A binder to this site on the DUF6197 family protein of Mycobacterium marinum has to cover aromatic side chains and small helical residues while accommodating the charged groups among them. The binder is a nanobody, and both chains are numbered sequentially.

Target sequence: MSENTAADVLQALSLAREFLGRQPELPKGEAFKWINHWPCLCIVAAITAVSPTSRIRDGALDATRRALPRRFSRIEDYNDQATISEARELLQRAKDHALAVRVA

Starting nanobody: QVQLVESGGGLVQAGGSLRLSCTASGRTDNIALMAWFRQAPGKEREFLATVIGVDGLTYYMDSVKGRFTISRDKGKNTVYLQMDSLKPEDTAVYYCTALRYAPEPTEYWGQGTQVTVSS

Predicted structure:
Amino acid sequence: MSENTAADVLQALSLAREFLGRQPELPKGEAFKWINHWPCLCIVAAITAVSPTSRIRDGALDATRRALPRRFSRIEDYNDQATISEARELLQRAKDHALAVRVA
Amino acid sequence: QVQLVESGGGLVQAGGSLRLSCTASGRTDNIALMAWFRQAPGKEREFLATVIGVDGLTYYMDSVKGRFTISRDKGKNTVYLQMDSLKPEDTAVYYCTALRYAPEPTEYWGQGTQVTVSS
Repeated sequence: MSENTAADVLQALSLAREFLGRQPELPKGEAFKWINHWPCLCIVAAITAVSPTSRIRDGALDATRRALPRRFSRIEDYNDQATISEARELLQRAKDHALAVRVA
Repeated sequence: QVQLVESGGGLVQAGGSLRLSCTASGRTDNIALMAWFRQAPGKEREFLATVIGVDGLTYYMDSVKGRFTISRDKGKNTVYLQMDSLKPEDTAVYYCTALRYAPEPTEYWGQGTQVTVSS
């Protein structure tokens, strides 16, 4: 991953983390829910919404997938069990994984 | 910083169609989603449909699914709401909204366009 692409992936993960922090809950079994007059996005949809290109989105999703606890293979399955706080922690771990790939 | 201008509203007979447009101008980079809402007299504003992100992921409320279609032009600054099989209960002011995700999440709203469906 080029340095510019890696930086953009890190930024997308940071923006998704901030976006999730402003919503009251994660949608379960769907990517989008309108709750209390606020757009609520699942983890995958939040990353998609703040990623400027498909390449950056895919990089951010890859990093997030690699950061999942071992019992989960899909972000969507984790999303349906997670709180907002747990989802934000996942995205922070995804940033750490993305940084480790750059260094390696 | 973002200005949204809706157009295309008007009077239409039940069963008819209208196409609403919403054009974003100003600081249009970093828009996370664009969406359509409506507000009927004496009722709360309700969400209808949204288009999200670079891939144009769409979501619809069940009440309009199959009748309304949200779409976006190539420039990604104009969204449309194609409304088919209109019913008198679709009468409302229709609003366009956009959510920018950076530098901080900010919600922008248009002034609205009236849609009136006669029986």

All complexes are modeled, and the binding outcomes drawn from them are predictions, not measurements.

The first mutant is Tyr59Trp/Tyr101Ile. Tyr59 in CDR2 rests on target Phe32, while Tyr101 in CDR3 contacts target Leu15, Ala49 and Val50, hydrogen bonding to the Val50 backbone. The mutant ranks about the same, so the start remains the working design. Trp59 meets target Glu30 and Phe32, and Ile101 meets target Phe19 and Val50, perhaps offsetting the lost bond.

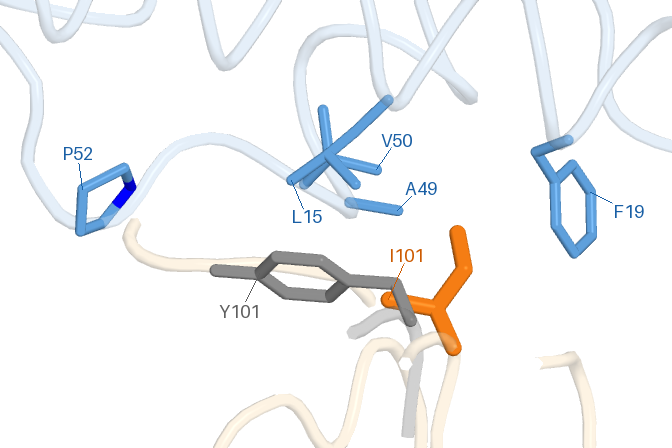
Tyr101Ile, with the old side chain gray, the new one orange, and target residues including Leu15, Phe19 and Val50 blue. In every panel, a dashed line is a polar contact in that particular model; only those that persist from model to model count as bonds in the text.

Val54Ile/Pro105Lys changes a CDR2 valine on target Pro52 and Thr53 and a CDR3 proline on target Arg22. It is predicted to bind better and becomes the working design. Ile54 keeps the same partners, and Lys105 lies against target Phe19 and Trp38. Binder Tyr101 shifts its hydrogen bond to the target Phe19 backbone, and the binder Pro103 backbone bonds to target Arg22, suggesting that CDR3 settles more favorably.

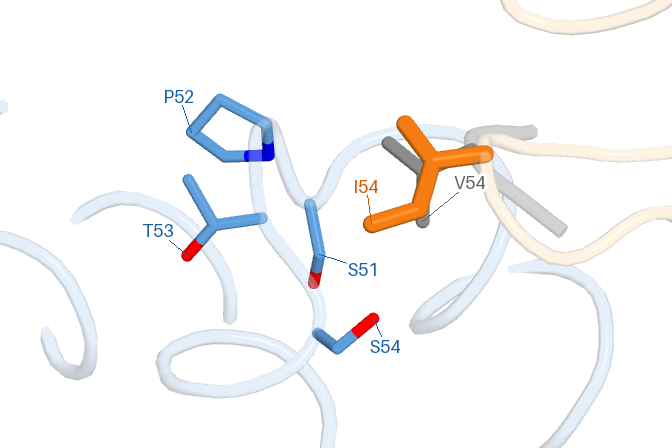
Val54Ile beside target Pro52 and Thr53.

In Gly53Asp/Glu107Gln, the old CDR2 glycine grazes target Thr48 and Ala49, and the CDR3 glutamate grazes target Trp34. The calculation disfavors the pair. Asp53 contacts target Thr48 and Gln107 bonds to the target His37 backbone, but binder Leu57 leaves target Ala45 and binder Tyr59 loses a hydrogen bond to target Glu30. The aspartate may displace CDR2.

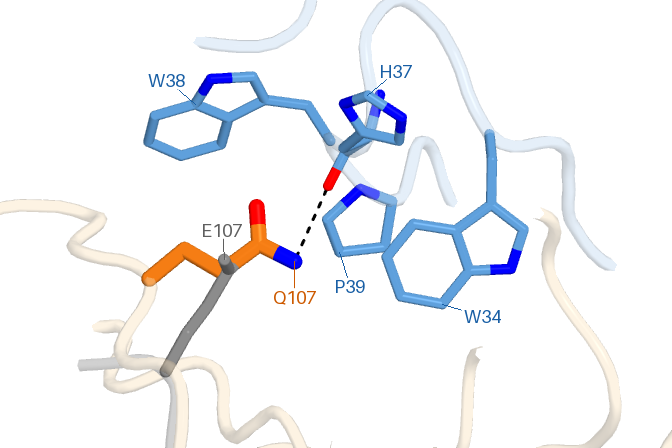
Glu107Gln near target Trp34 and His37.

Leu33Asp/Leu57Phe replaces a CDR1 leucine that brushes target Phe32 and a CDR2 leucine on target Ala45. It ranks far worse, and no reliable pose emerges. A charge near aromatic surface or a ring against the helix could be responsible.

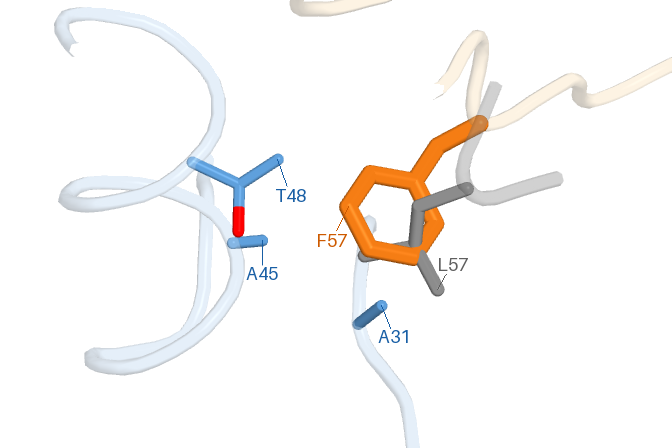
Leu57Phe with target Ala31, Ala45 and Thr48.

Ile31Ala/Tyr101Arg alters a light CDR1 contact with target Ala49 and the tyrosine now on target Leu15, Phe19 and Val50. The swaps are predicted to weaken binding. The pose is uncertain, but arginine plausibly suits this nonpolar patch poorly.

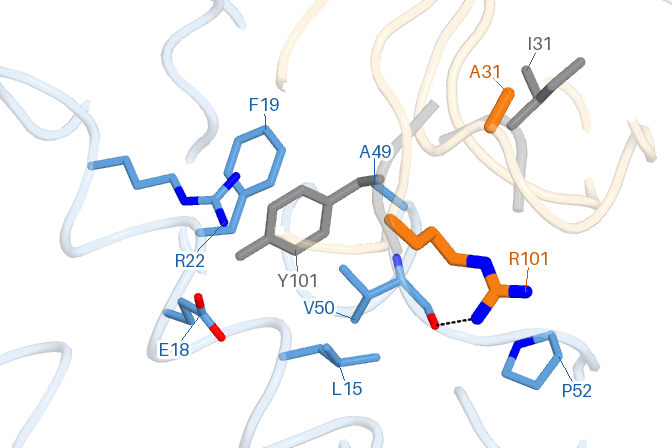
Ile31Ala/Tyr101Arg near target Leu15, Phe19, Ala49 and Val50.

Ile54Val/Leu57Gly trims the side chain on target Pro52 and Thr53 and removes the one on target Ala45. This mutant ranks worse and cannot be placed with confidence. Reduced nonpolar coverage by CDR2 is a likely cost.

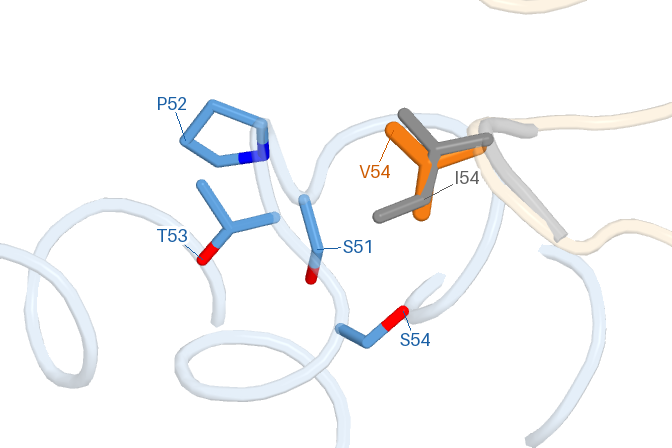
Ile54Val beside target Pro52 and Thr53.

Leu33Pro/Pro103His changes the leucine skimming target Phe32 and the CDR3 proline whose backbone bonds to target Arg22. Binding is predicted to be much worse. No dependable contacts are available, though adding or removing proline could reshape either loop.

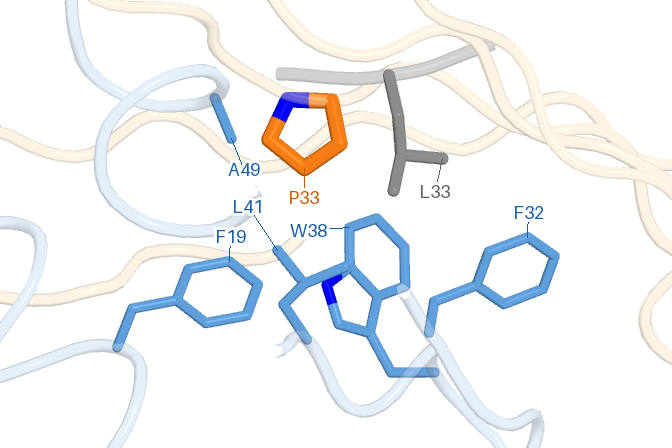
Leu33Pro among target Phe32, Trp38 and Leu41.

Thr50Ala/Gly53Asn/Tyr101Trp involves a CDR2 threonine on target Phe32, the glycine near target Thr48 and Ala49, and the tyrosine on target Leu15, Phe19 and Val50. It is strongly disfavored by the calculation, with an unresolved pose. Crowding at position 53 or 101 is one possibility.

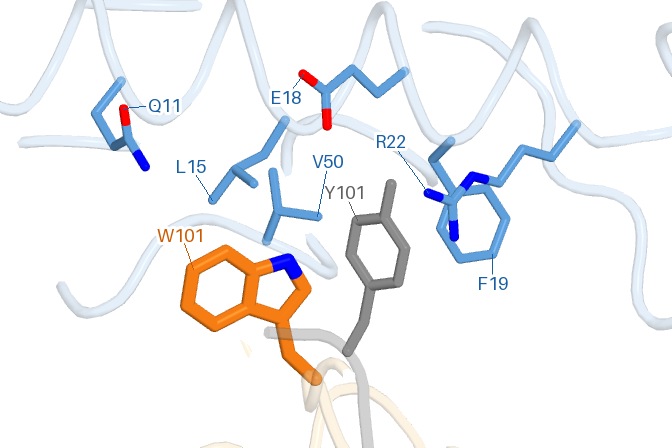
Tyr101Trp laid onto the earlier design's pose, near target Leu15, Phe19 and Val50.

Ala32Tyr/Leu33Tyr/Tyr59Trp enlarges a CDR1 alanine on target Ala49, the leucine near target Phe32, and the tyrosine on target Glu30 and Phe32. It ranks far worse and lacks a trustworthy pose. Because Trp59 is tolerated in the first mutant, the bulky CDR1 rings are the likelier cause.

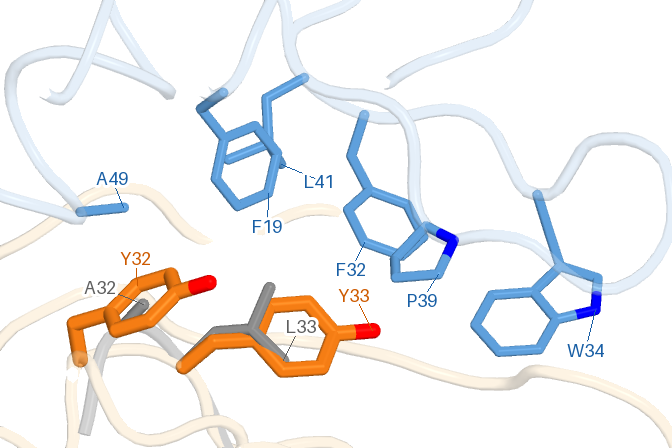
Ala32Tyr/Leu33Tyr superposed on the earlier design's pose, near target Phe32, Pro39 and Ala49.

Gly53Val/Asp55Gln replaces the glycine by target Thr48 and Ala49 and a CDR2 aspartate that hydrogen bonds to target Ser54 and forms a salt bridge with target Arg57. The pair is predicted to impair binding greatly. The complex is poorly defined, but a branched residue may not fit where glycine does.

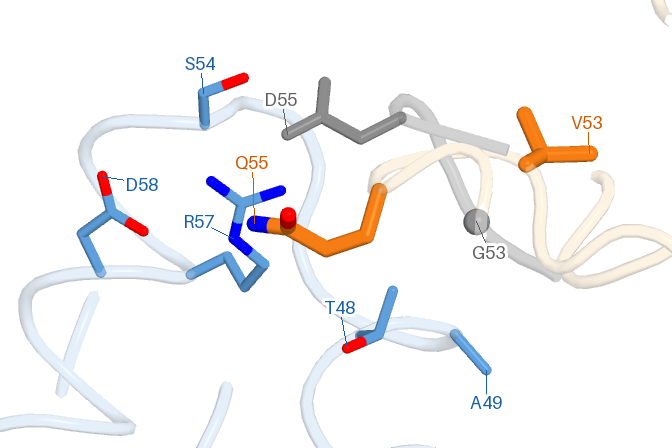
Gly53Val/Asp55Gln laid onto the earlier design's pose, near target Thr48, Ser54 and Arg57.

Leu99Phe/Glu104Met/Thr106Tyr lies within CDR3, where Leu99 touches target Phe19 and the other two have no stable partner. It is predicted to improve binding and is carried forward. Phe99 meets target Trp38 and Pro39, while Met104 and Tyr106 make no lasting contact, and binder Tyr101 and Pro103 lose their hydrogen bonds. Aromatic packing may outweigh these losses, although no swap is isolated.

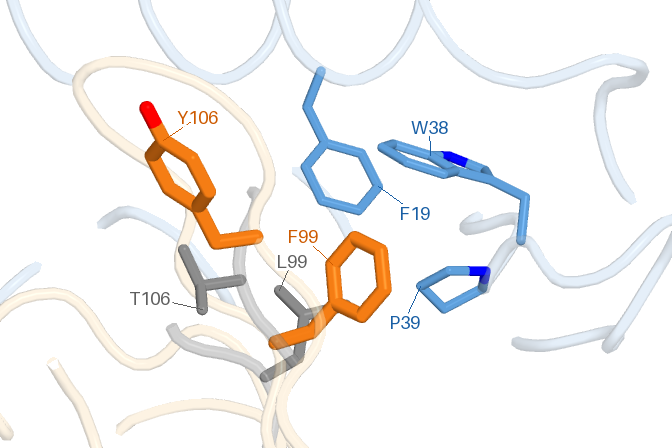
Leu99Phe/Thr106Tyr with target Phe19, Trp38 and Pro39.

Asp55Gly/Glu107Pro replaces the aspartate paired with target Arg57 and a glutamate now grazing target His37. It is predicted to bind far better and becomes the working design. Gly55 has no steady partner, but Pro107 sits on target Trp34. Binder Met104 also reaches target Glu18 and Phe19, and binder Ile52 reaches target Ala45. Proline against an indole ring, with closer seating elsewhere, apparently more than repays the lost salt bridge.

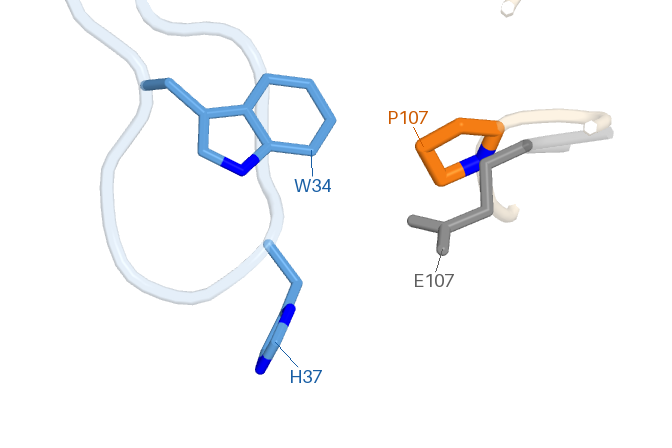
Glu107Pro beside target Trp34 and His37.

Ala32His/Gly53Glu/Tyr106Trp changes the alanine on target Ala49, the glycine near target Thr48 and Ala49, and a tyrosine brushing target Trp38. The mutant ranks far worse, with no credible pose. Larger residues at 32 and 53 may again crowd the helix.

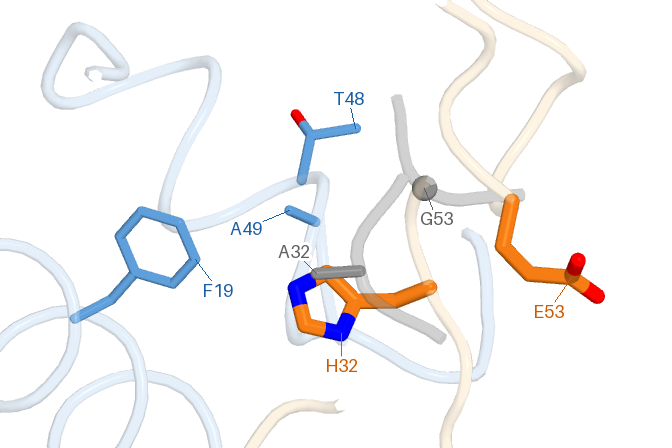
Ala32His/Gly53Glu near target Phe19, Thr48 and Ala49.

In Ile31Ser/Leu33Ile, the isoleucine skims target Ala49, and the leucine now lies on target Phe32, Pro39 and Leu41. Predicted binding is much weaker. Ser31 makes no stable contact, Ile33 loses Phe32, and binder Ile52, Leu57 and Trp109 also lose contacts. Branching closer to the backbone at 33 may shift how the nanobody sits.

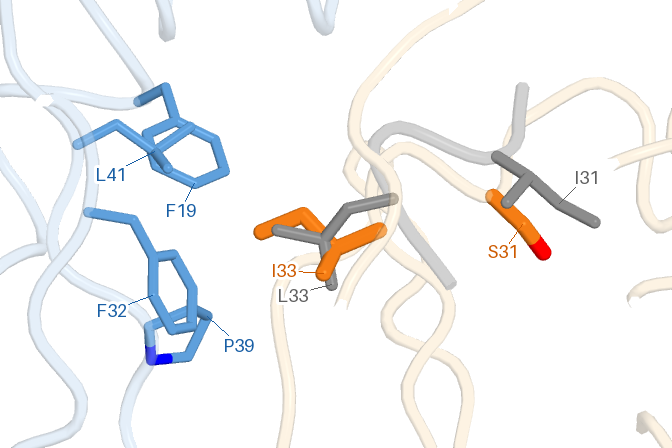
Ile31Ser/Leu33Ile with target Phe32, Pro39 and Leu41.

Met104Pro/Lys105Pro replaces a methionine on target Glu18, Phe19 and Arg22, whose backbone also bonds to that arginine, and a lysine lightly touching target Trp38. The calculation strongly disfavors it. Pro105 contacts target Arg22 and Trp38, but Pro104 only grazes Arg22, and binder Tyr59 loses target Glu30. Consecutive prolines probably restrict the loop as well as removing methionine's reach.

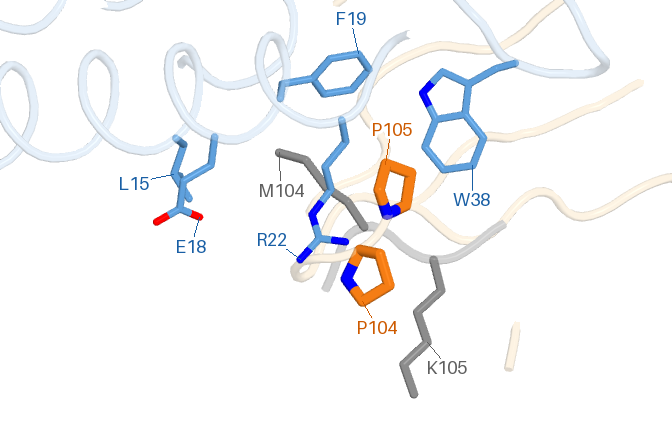
Met104Pro/Lys105Pro near target Glu18, Phe19, Arg22 and Trp38.

Ile54Lys/Tyr106Glu puts charges in place of the isoleucine on target Pro52, Thr53 and Ser54 and the tyrosine at the edge of target Trp38. Predicted binding is essentially unchanged, and the working design stays. Lys54 brushes target Ser51 and Pro52, and Glu106 still grazes Trp38, so both positions may be exposed enough to tolerate charge.

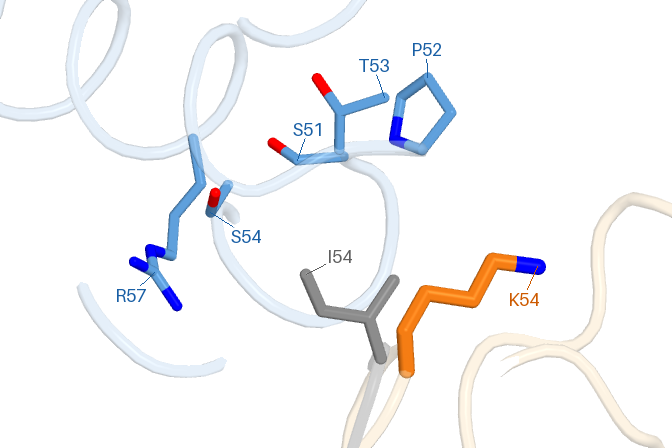
Ile54Lys beside target Ser51, Pro52, Thr53 and Ser54.

Met104Glu/Pro107Glu restores the starting glutamates in place of the methionine on target Glu18, Phe19 and Arg22 and the proline on target Trp34. It is predicted to bind far worse. Glu104 has no steady contact, Glu107 merely skims target His37, and binder Trp109 loses Trp34. With Gly55 retained, this suggests that the nonpolar pair matters in its own right.

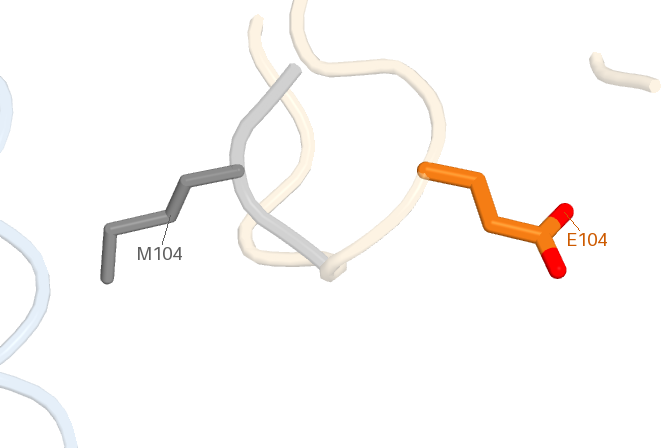
Met104Glu, with the old binder laid onto the new pose and no target residue close enough to draw.

Phe99Ile/Tyr101Ser removes one ring from target Phe19, Trp38 and Pro39 and another from target Leu15, Ala49 and Val50. It ranks worse. Ile99 trades Phe19 for target Trp34, and Ser101 keeps only Val50, so the target helices are probably less well covered.

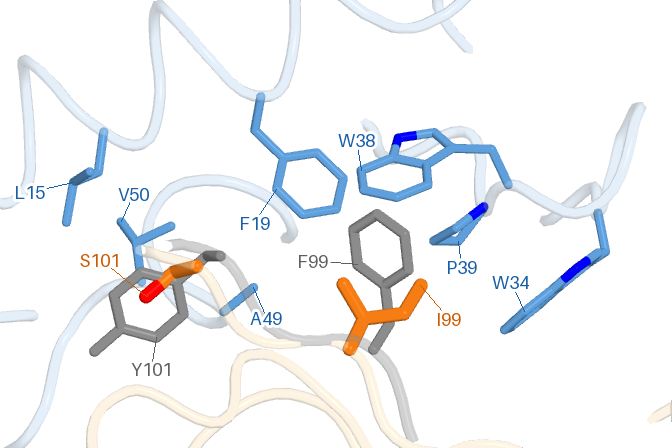
Phe99Ile/Tyr101Ser among target Leu15, Phe19, Trp38 and Val50.

Gly53Arg/Leu57Lys/Tyr59Phe changes the glycine near target Thr48 and Ala49, the leucine on target Ala45 and Thr48, and the tyrosine on target Glu30 and Phe32. It is predicted to weaken binding sharply. Arg53 only grazes target Ser51 and Pro52, Lys57 finds no stable partner, and Phe59 keeps Phe32 but lacks the hydroxyl to bond to Glu30. Lost packing and the lost bond may both contribute.

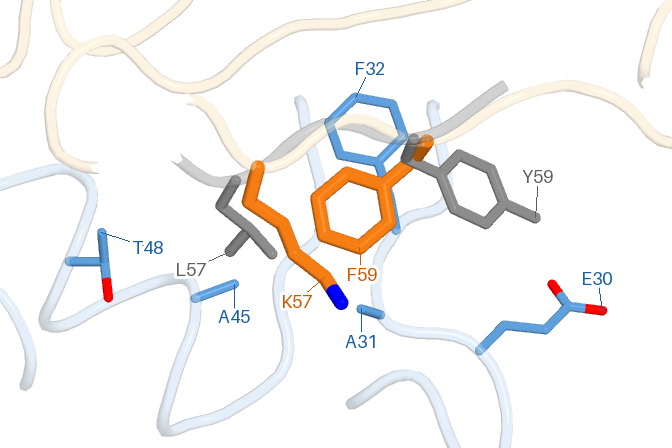
Leu57Lys/Tyr59Phe with target Glu30, Phe32, Ala45 and Thr48.

The best design overall carries Val54Ile/Asp55Gly/Leu99Phe/Glu104Met/Pro105Lys/Thr106Tyr/Glu107Pro. It is predicted to bind far better than the start, and its interface is modeled with confidence.

Final nanobody: QVQLVESGGGLVQAGGSLRLSCTASGRTDNIALMAWFRQAPGKEREFLATVIGIGGLTYYMDSVKGRFTISRDKGKNTVYLQMDSLKPEDTAVYYCTAFRYAPMKYPYWGQGTQVTVSS

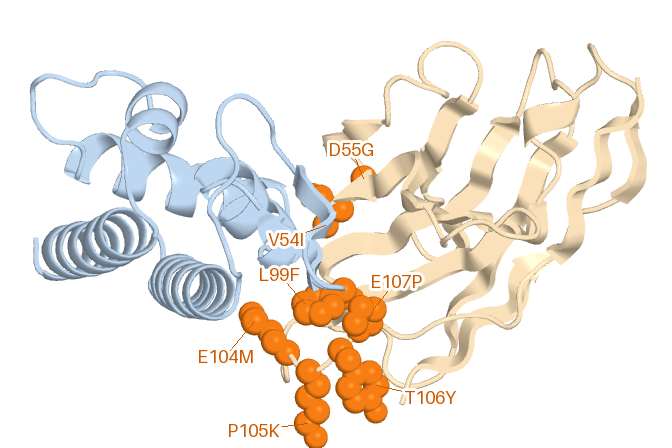
The final complex, with the target pale blue, the binder pale orange and side chains that differ from the start as orange spheres.

The predictions favor broad nonpolar coverage of this target. In CDR3, that means Phe99 on target Phe19, Trp38 and Pro39, tyrosine or possibly isoleucine at 101 by target Val50, Met104 along target Glu18, Phe19 and Arg22, and Pro107 joining framework Phe37 and Trp109 around target Trp34. Binder Leu33, Phe47, Thr50 and Tyr59 surround target Phe32, with the tyrosine also bonding to target Glu30, while binder Ile52 and Leu57 cover the helix around target Ala45.

They also favor keeping binder Ala32 and Gly53 small. Binder positions 54 and 106 appear to accept charge, and the salt bridge from 55 is dispensable. The changes to avoid are bulk at binder 32 or 53, replacement of Leu33, a charged or very small residue at 57 or 101, glutamates at 104 and 107, and prolines at 104 and 105. Since every mutant combines swaps, each single-position preference remains an inference.